# Substitutions in a minibinder against a putative PIN family toxin

The target is a putative toxin-antitoxin system toxin component of the PIN family, from unclassified Candidatus Altiarchaeales.

Target sequence: MKIVVLDTNILISATFWDGNESKLIEKVEEENVVMVTSPEILDEFRRTLAKDRFPLTSEEIDDTVSRMSLLAMIIHPQTKVNVVKDDLEDNKFLECALDAGADFIVSGDRHLLDLKIFKGIKIVKCKKFLEIFGN

Starting binder sequence: MTLNEKRRKTLKAWFKASVEKLKEFGPEDPKVIEAVKILKEVYEFVDSKIKNGVNGEEVFILFQILSTAYQYLFPKLRQ

Predicted starting complex, target first:
């Protein structure tokens, strides 16, 4: 069973659209994949849901964040990482994945994807993850 | 399913996956066996507390106890 960290845009896509991201969340719900996250990642998810392009009430945002958080084991990363220089906010995904023993980070962000592998953690797009998992 | 039942399900899945990660260092290695035993004891404590009823803040503290135990154990097995 694989342990994964999802970037914020994967969480957003899984929330609003039927696609590869929602299929990944279904595998988490089925206990075929283990999701790990952190308060910092959930805070970014909440802030993104609050943007004007998503017409959600505060209650809808709270419900959405709560549902997603219940699917994950939440940790407080202790290791600090400063590998992504061009976007310091991306280092939180590496920190979470490292301390949680994650096998993958699933992301569409080029700064993360350009690393390819970080300390044995594979960084892949969602479609690629599902291809690896489905085999 | 109740809120705490969902949280226990997530915890159990993470615990199983974490044990498999520790065992990748050699399931018969005495250091690995001891690490798995310690993690299991911490997991059973955390699971018992959630089963007996806790609020959301207490659940996150309990998750952190288990993840901290893992973060302590895993690097000691890695080169």
């Amino acid at each position: 069973m694989k342990i994964v960290v999802l970037d914020t845009n994967i969480l957003i896509s899984a929330t609003f659209w039927d696609g590869n991201e929602s299929k990944l969340i279904e595998k988490v719900e089925e206990e075929n994949v283990v999701m790990v996250t952190s308060p910092e990642i959930l805070d970014e998810f909440r802030r993104t849901l609050a943007k004007d392009r998503f017409p959600l009430t505060s209650e809808e945002i709270d419900d959405t964040v709560s549902r997603m958080s219940l699917l994950a084991m939440i940790i407080h990363p202790q290791t600090k990482v400063n590998v992504v220089k061009d976007d310091l906010e991306d280092n939180k995904f590496l920190e979470c994945a490292l301390d949680a023993g994650a096998d993958f980070i699933v992301s569409g962000d080029r700064h993360l994807l350009d690393l390819k592998i970080f300390k044995g953690i594979k960084i892949v797009k969602c479609k690629k993850f599902l291809e690896i998992f489905g085999n | 399913m109740t809120l705490n039942e969902k949280r226990r399900k997530t915890l159990k899945a993470w615990f199983k996956a974490s044990v498999e990660k520790l065992k990748e260092f050699g399931p018969e290695d005495p250091k690995v066996i001891e690490a798995v035993k310690i993690l299991k004891e911490v997991y059973e404590f955390v699971d018992s507390k959630i089963k007996n009823g806790v609020n959301g803040e207490e659940v996150f503290i309990l998750f952190q106890i288990l993840s901290t135990a893992y973060q302590y154990l895993f690097p000691k097995l890695r080169q």

All structures and outcomes described here are model predictions, and none comes from an experiment.

## K9H+S18A+Q64D

In the starting binder, Lys9 rests against target Glu31, Ser18 grazes target Ile3, and Gln64 lies against target His76. The triple mutant ranks about level with the parent sequence and is not kept. Asp64 hydrogen-bonds to His76 and reaches target Ile75, while His9 only brushes Glu31, so gains and losses may cancel.

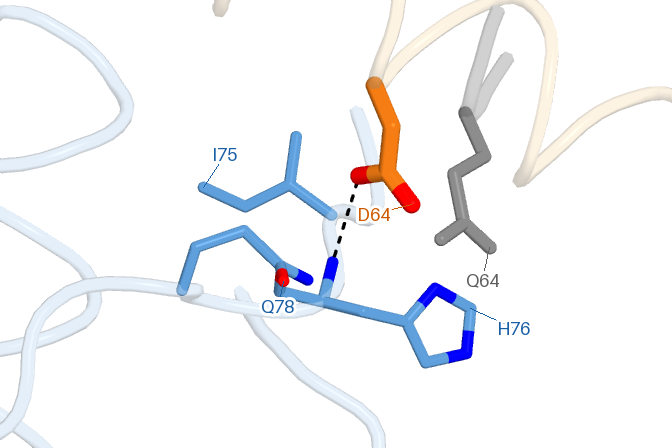
Q64D near target Ile75, His76 and Gln78, with the old side chain in gray, the new one in orange and target residues in blue. Here and below, any dashes link polar atoms that lie close in one sampled model; a bond that most other predictions lack is treated as absent in the text.

## A17G

Ala17, in the binder's first helix, sits against target Ile3. With glycine here, computed binding goes down sharply, and the model finds no reliable placement for the binder. Losing the methyl group probably both removes a nonpolar contact and loosens the helix.

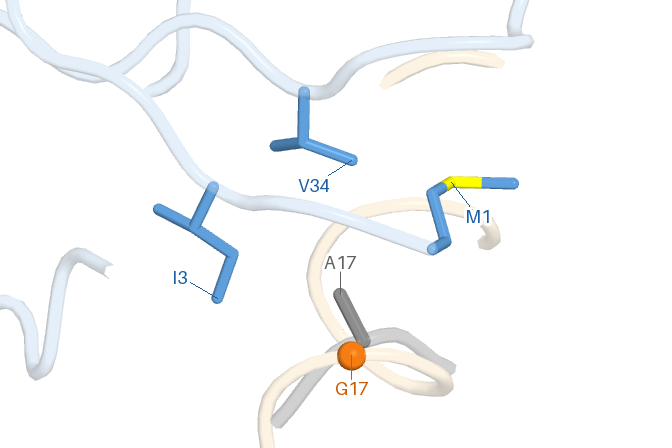
A17G with target Met1, Ile3 and Val34.

## S18D

Binder Ser18 lies at the edge of contact with target Ile3. The aspartate mutant is far less likely to bind, by the model, and has no dependable docked structure. A carboxylate may be costly to shield from water beside this hydrophobic residue.

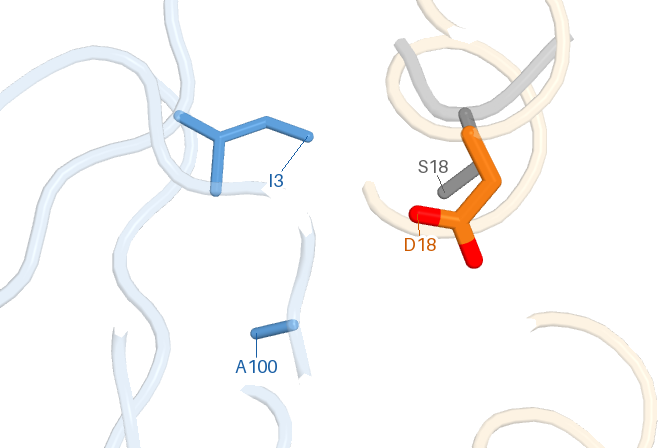
S18D, overlaid on the earlier design's pose, with target Ile3 and Ala100.

## Q71K

Gln71, in the binder's third helix, leans on target Asp99. Lysine leaves computed binding essentially unchanged and is not adopted. It forms a salt bridge with Asp99 and a hydrogen bond to target Thr79, which may only offset the cost of immobilizing and desolvating a long, charged side chain.

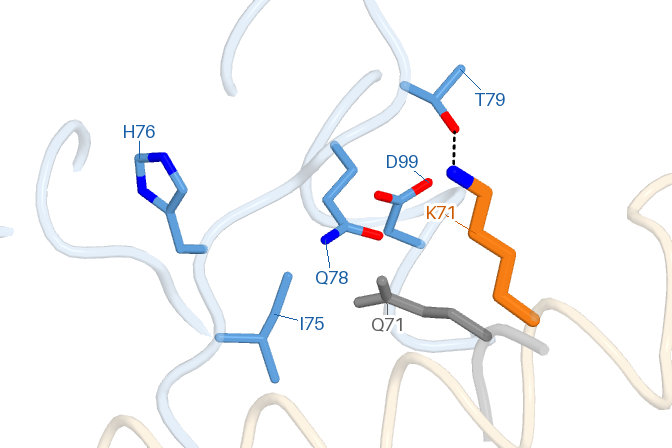
Q71K with target Ile75, His76, Gln78, Thr79 and Asp99.

## S18V

Valine replaces binder Ser18, which makes only glancing contact with target Ile3. The predicted effect is positive, and this mutant becomes the parent sequence. Val18 is just as marginal a contact, so the interactions do not explain the gain, although a nonpolar group may suit these surroundings better than a hydroxyl.

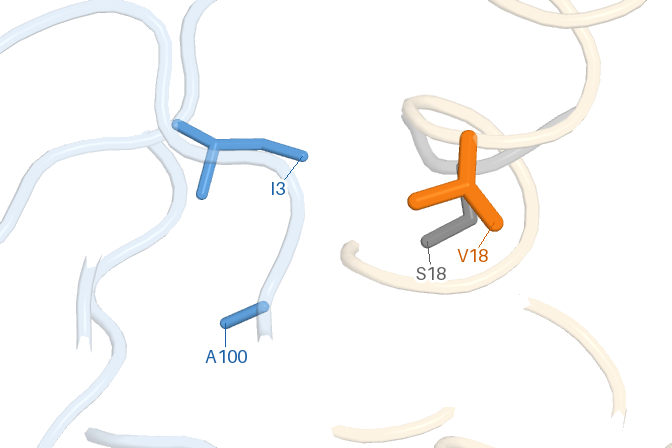
S18V with target Ile3 and Ala100.

## Q71E

In the new parent sequence, binder Gln71 touches target Asp99 and hydrogen-bonds to its backbone. The glutamate mutant ranks far lower. It loses that bond and brings a negative charge close to Asp99, making repulsion a likely cause. Binder Thr10 also loses its hydrogen bond to the backbone of target Leu70.

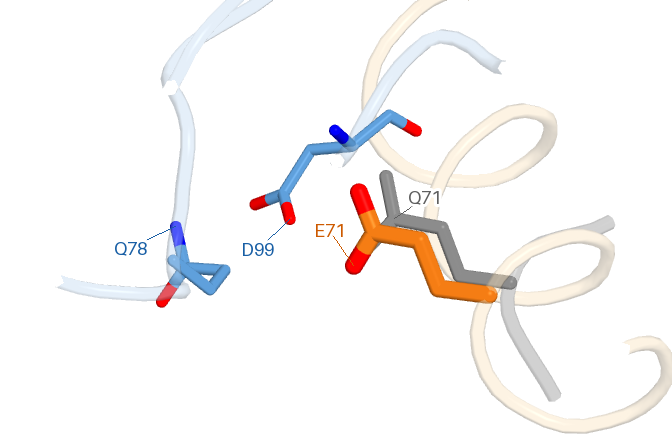
Q71E with target Gln78 and Asp99.

## L3I+K21E+S67H

Binder Leu3 contacts target Leu70, and Ser67 skims target Met73, Ile75 and Asp99. Binder Lys21 forms a salt bridge with target Asp103 and a hydrogen bond to the Gly101 backbone. Together the substitutions are predicted to destabilize the complex severely, leaving its arrangement uncertain. Charge reversal opposite Asp103 is a plausible cause, but the three effects cannot be separated.

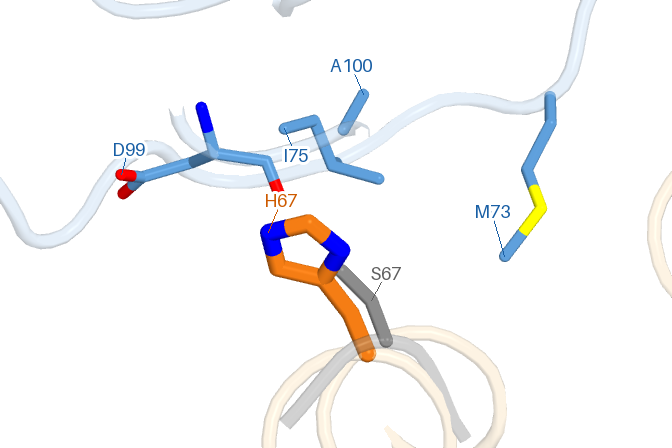
S67H, overlaid on the earlier design's pose, with target Met73, Ile75, Asp99 and Ala100.

## Q64N

Binder Gln64 lies against target His76 and hydrogen-bonds to its backbone. Asparagine has a neutral predicted effect, so the parent sequence stands. The shorter amide keeps both interactions and adds target Ile75. Elsewhere, binder Gln71 gains a hydrogen bond to the target's Leu98 backbone and Thr10 loses its bond to Leu70, suggesting that this loss need not be costly.

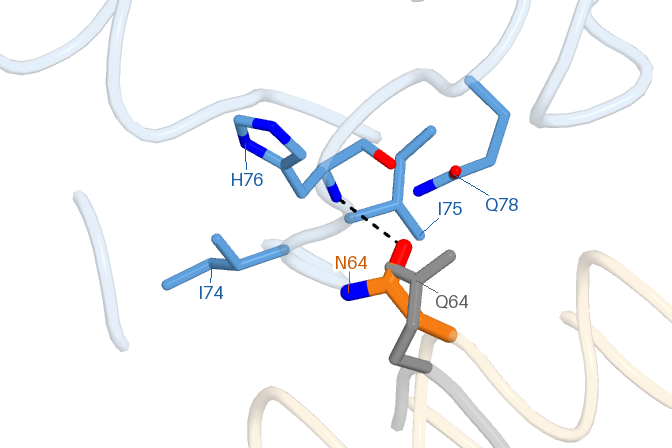
Q64N with target Ile74, Ile75, His76 and Gln78.

## L11I+A13E+F60L

Binder Leu11 contacts target Met73, Ala13 brushes target Met1 and Val34, and Phe60 rests on target Ile74. This combination ranks lower. Glu13 reaches Met1 and Leu60 still meets Ile74, but Ile11 has no persistent partner, and binder Thr10 loses contacts with target Leu70 and Ala72. Looser packing along the first helix may contribute, though no single substitution can be blamed.

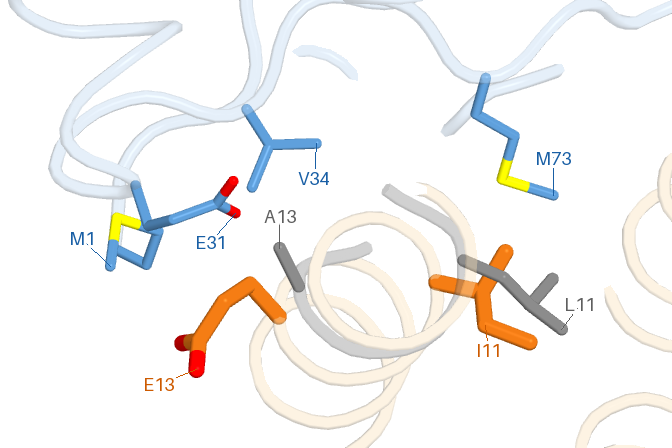
A13E and L11I with target Met1, Glu31, Val34 and Met73.

## K9F

Binder Lys9 forms a salt bridge with target Glu31 in the parent sequence. Phenylalanine makes the design less likely to bind, by the model. The ring touches Glu31 but cannot pair with its charge, and binder Thr10, Leu11 and Phe63 each lose a contact. Since histidine was tolerated in an earlier combination, the large hydrophobic ring may matter as much as the missing charge.

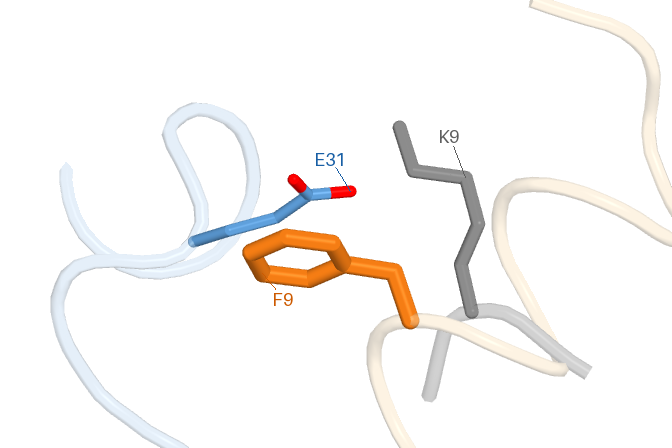
K9F with target Glu31.

## Q71H

Histidine replaces binder Gln71, which hydrogen-bonds to the backbone of target Asp99. Computed binding goes down. His71 only skirts Asp99 and target Thr79, and Thr10 again loses its bond to target Leu70. The rigid ring may be unable to reach the polar partners available to flexible glutamine or lysine.

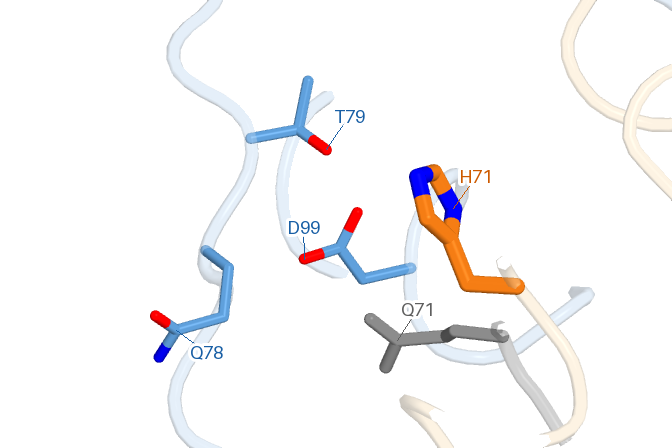
Q71H with target Gln78, Thr79 and Asp99.

## A17E

Glutamate takes the place of binder Ala17, which faces target Ile3. The predicted effect is strongly negative, and no convincing complex emerges. Taken with the glycine result, this suggests a snug hydrophobic site that suits a methyl group but not a long, charged side chain.

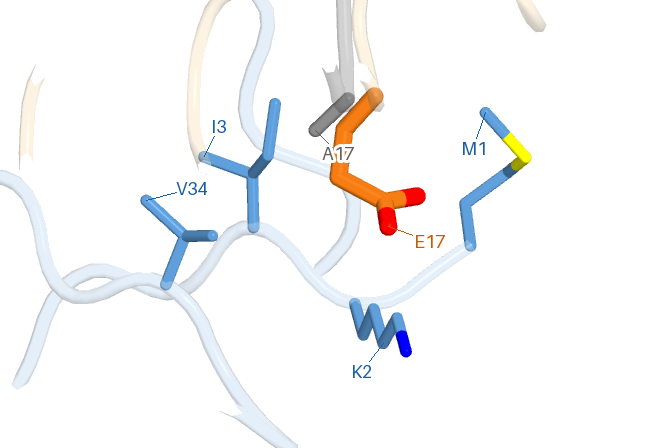
A17E with target Met1, Lys2, Ile3 and Val34.

## S67F

Binder Ser67 makes slight contact with target Met73, Ile75 and Asp99. The phenylalanine mutant ranks lower. Its ring settles against target Met73, Ile75 and Ala100, but binder Phe63 loses target Ile74. The added bulk may push the neighboring turn of helix away, outweighing the new contacts.

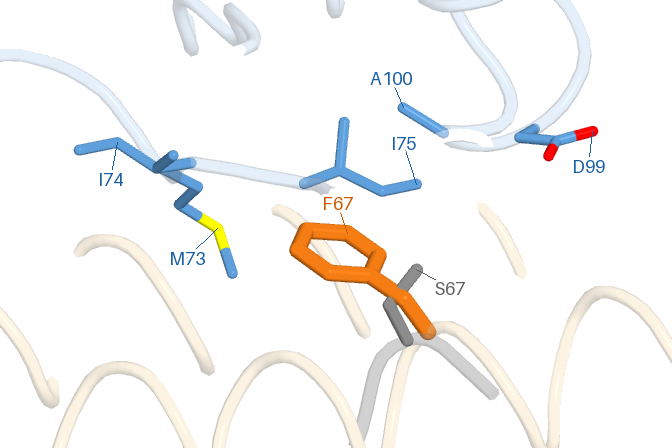
S67F with target Met73, Ile74, Ile75, Asp99 and Ala100.

## T10R+L39I+L66F

Binder Thr10 hydrogen-bonds to the target's Leu70 backbone and touches Ala72 and Met73, while binder Leu39 and Leu66 have no lasting target contact in the parent sequence. Computed binding goes up greatly, and the mutant becomes the new parent sequence.

Arg10 forms a salt bridge with target Glu31 and lies against Leu71, Phe66 meets Met73, and Ile39 remains off the interface. The binder shifts, bringing its Trp14, Ala17 and Val18 against target Ala72, Val34 and Met73, respectively. Binder Lys9 gives up its salt bridge, and Leu3 and Leu11 lose contacts. Charge pairing and better nonpolar packing may both help, but the gain belongs to the set as a whole.

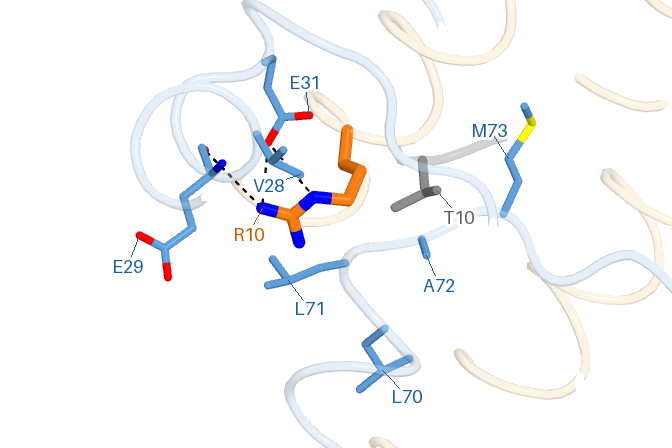
T10R with target Val28, Glu29, Glu31, Leu70, Leu71, Ala72 and Met73.

## R10L+K21Q+F74Y

Binder Arg10 and Lys21 form salt bridges with target Glu31 and Asp103, respectively, and binder Phe74 covers target Asp99, Ala100 and Gly101. The model finds this mutant much less likely to bind. Leu10 contacts target Leu71 and Met73, Gln21 hydrogen-bonds to Gly101 and Asp103, and Tyr74 disengages. Binder Lys9 regains its bridge to Glu31, but Phe60 and Phe63 leave target Leu70. The lost charges and aromatic contacts could all contribute.

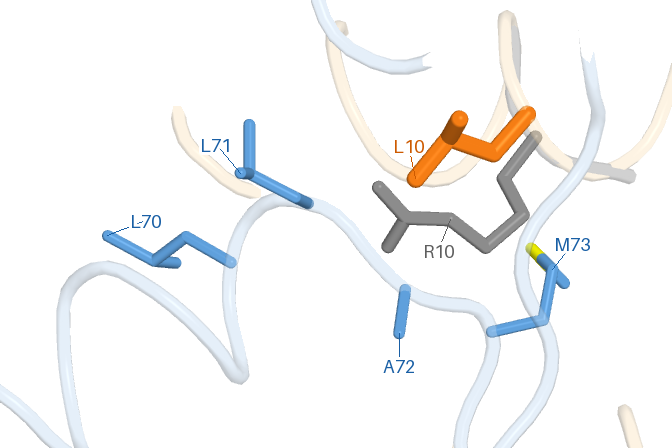
R10L, with the old binder overlaid on the new pose, beside target Leu70, Leu71, Ala72 and Met73.

## P75K

Pro75, late in the binder's third helix, grazes target Asp99. Lysine is predicted to stabilize the complex and joins the parent sequence. Lys75 hydrogen-bonds to target Gln78, although binder Ser67 loses a bond to the target's Ile74 backbone. The gain may reflect the new bond, positive charge near Asp99, or the removal of a helix-disrupting proline.

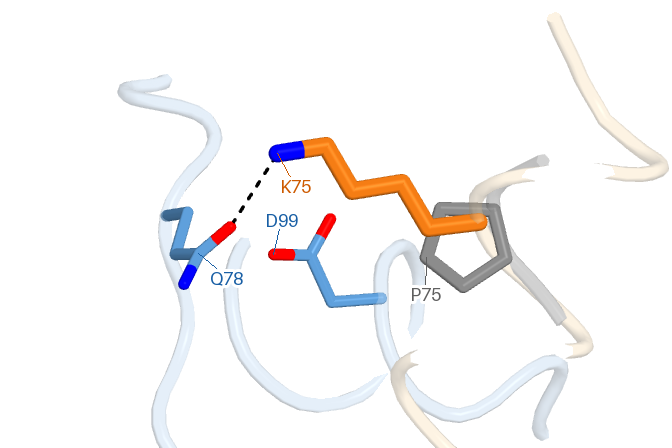
P75K with target Gln78 and Asp99.

## R78D

Binder Arg78 forms a salt bridge with target Asp99 and hydrogen-bonds to Thr79 and the Leu98 backbone. Aspartate leaves the ranking about the same and is not retained. Asp78 makes no sustained target contact, but binder Lys75 now pairs with Asp99, which may compensate.

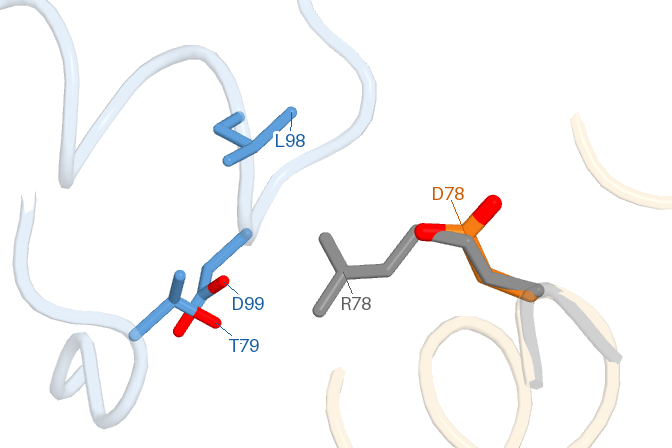
R78D with target Thr79, Leu98 and Asp99.

## F63Y

Binder Phe63 rests against target Leu70. With tyrosine, computed binding hardly moves, and the parent sequence keeps phenylalanine. The ring holds the same contact, and the added hydroxyl appears to neither help nor interfere.

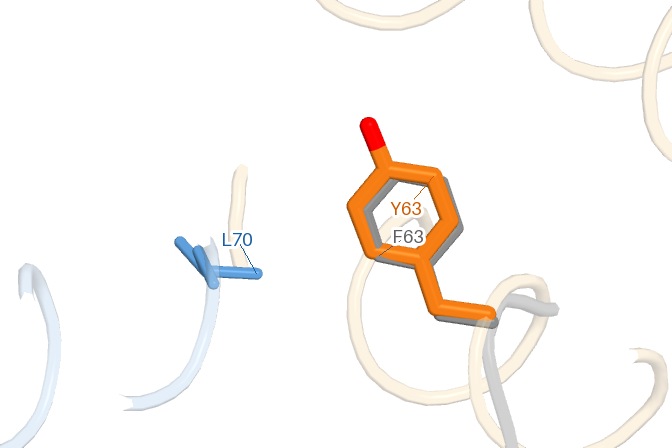
F63Y with target Leu70.

## V59S+Q71R+F74H

Binder Val59 brushes target Leu70, Gln71 contacts target Ile75 and His76 with a hydrogen bond to the latter's backbone, and Phe74 covers target Asp99 to Gly101. The predicted effect is strongly negative. Arg71 turns to form a salt bridge with Asp99, while Ser59 and His74 make no stable contact. The binder shifts, and its Trp14 loses target Val34 and Ala72. Loss of the Phe74 contact may contribute, but it is not tested alone.

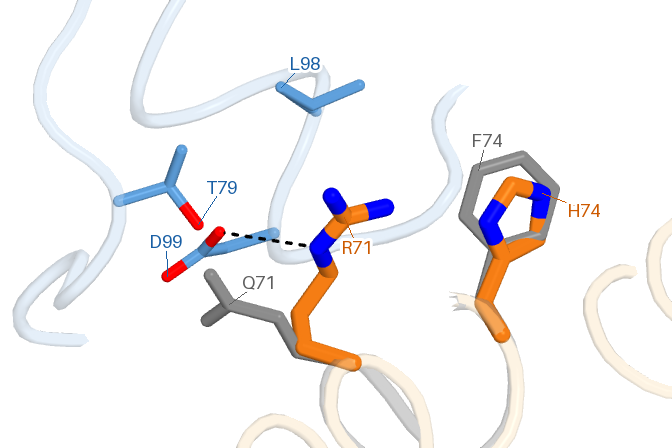
Q71R and F74H, with the old binder overlaid on the new pose, beside target Thr79, Leu98 and Asp99.

## Final design

The best design carries T10R+S18V+L39I+L66F+P75K. It ranks far higher than the starting binder, and its interface is predicted with confidence.

Final binder sequence: MTLNEKRRKRLKAWFKAVVEKLKEFGPEDPKVIEAVKIIKEVYEFVDSKIKNGVNGEEVFILFQIFSTAYQYLFKKLRQ

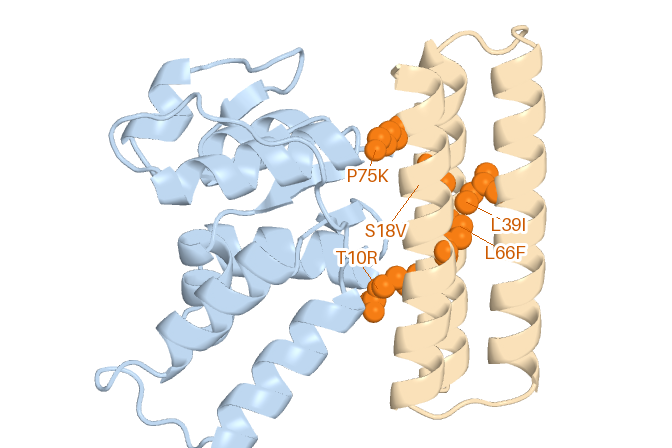
The final complex, with the target in pale blue, the binder in pale orange and the side chains that differ from the start as orange spheres.

## What the predictions favor

The predictions favor a nonpolar center formed by the binder's first and third helices. Binder Trp14 covers target Val34, Ala72 and Met73, and Val18 and Phe66 also meet Met73. Binder Ala17 fits against target Met1, Ile3 and Val34. Position 17 does best with alanine among the residues tried, and position 18 with valine. Aromatic binder residues extend the interface: Phe60 and Phe63 on target Leu70, where Tyr63 serves equally well, and Tyr70 and Phe74 around target Ala100.

At the rim, the model favors positive side chains facing the target's acids, with binder Arg10 at Glu31, Lys21 at Asp103, and Arg78 or Lys75 at Asp99. Evidence for Arg10, Lys21, Phe66 and Phe74 comes only from combined substitutions. Binder position 75 prefers lysine to proline, and position 64 tolerates a shorter polar residue. Position 71 suits glutamine, with lysine comparable in the starting design.

The predictions argue against glycine at binder position 17, acidic residues at 17, 18 and 71, histidine at 71, and phenylalanine at 9 or 67. Extra contacts or a new salt bridge do not by themselves ensure better computed binding, particularly when packing is lost elsewhere.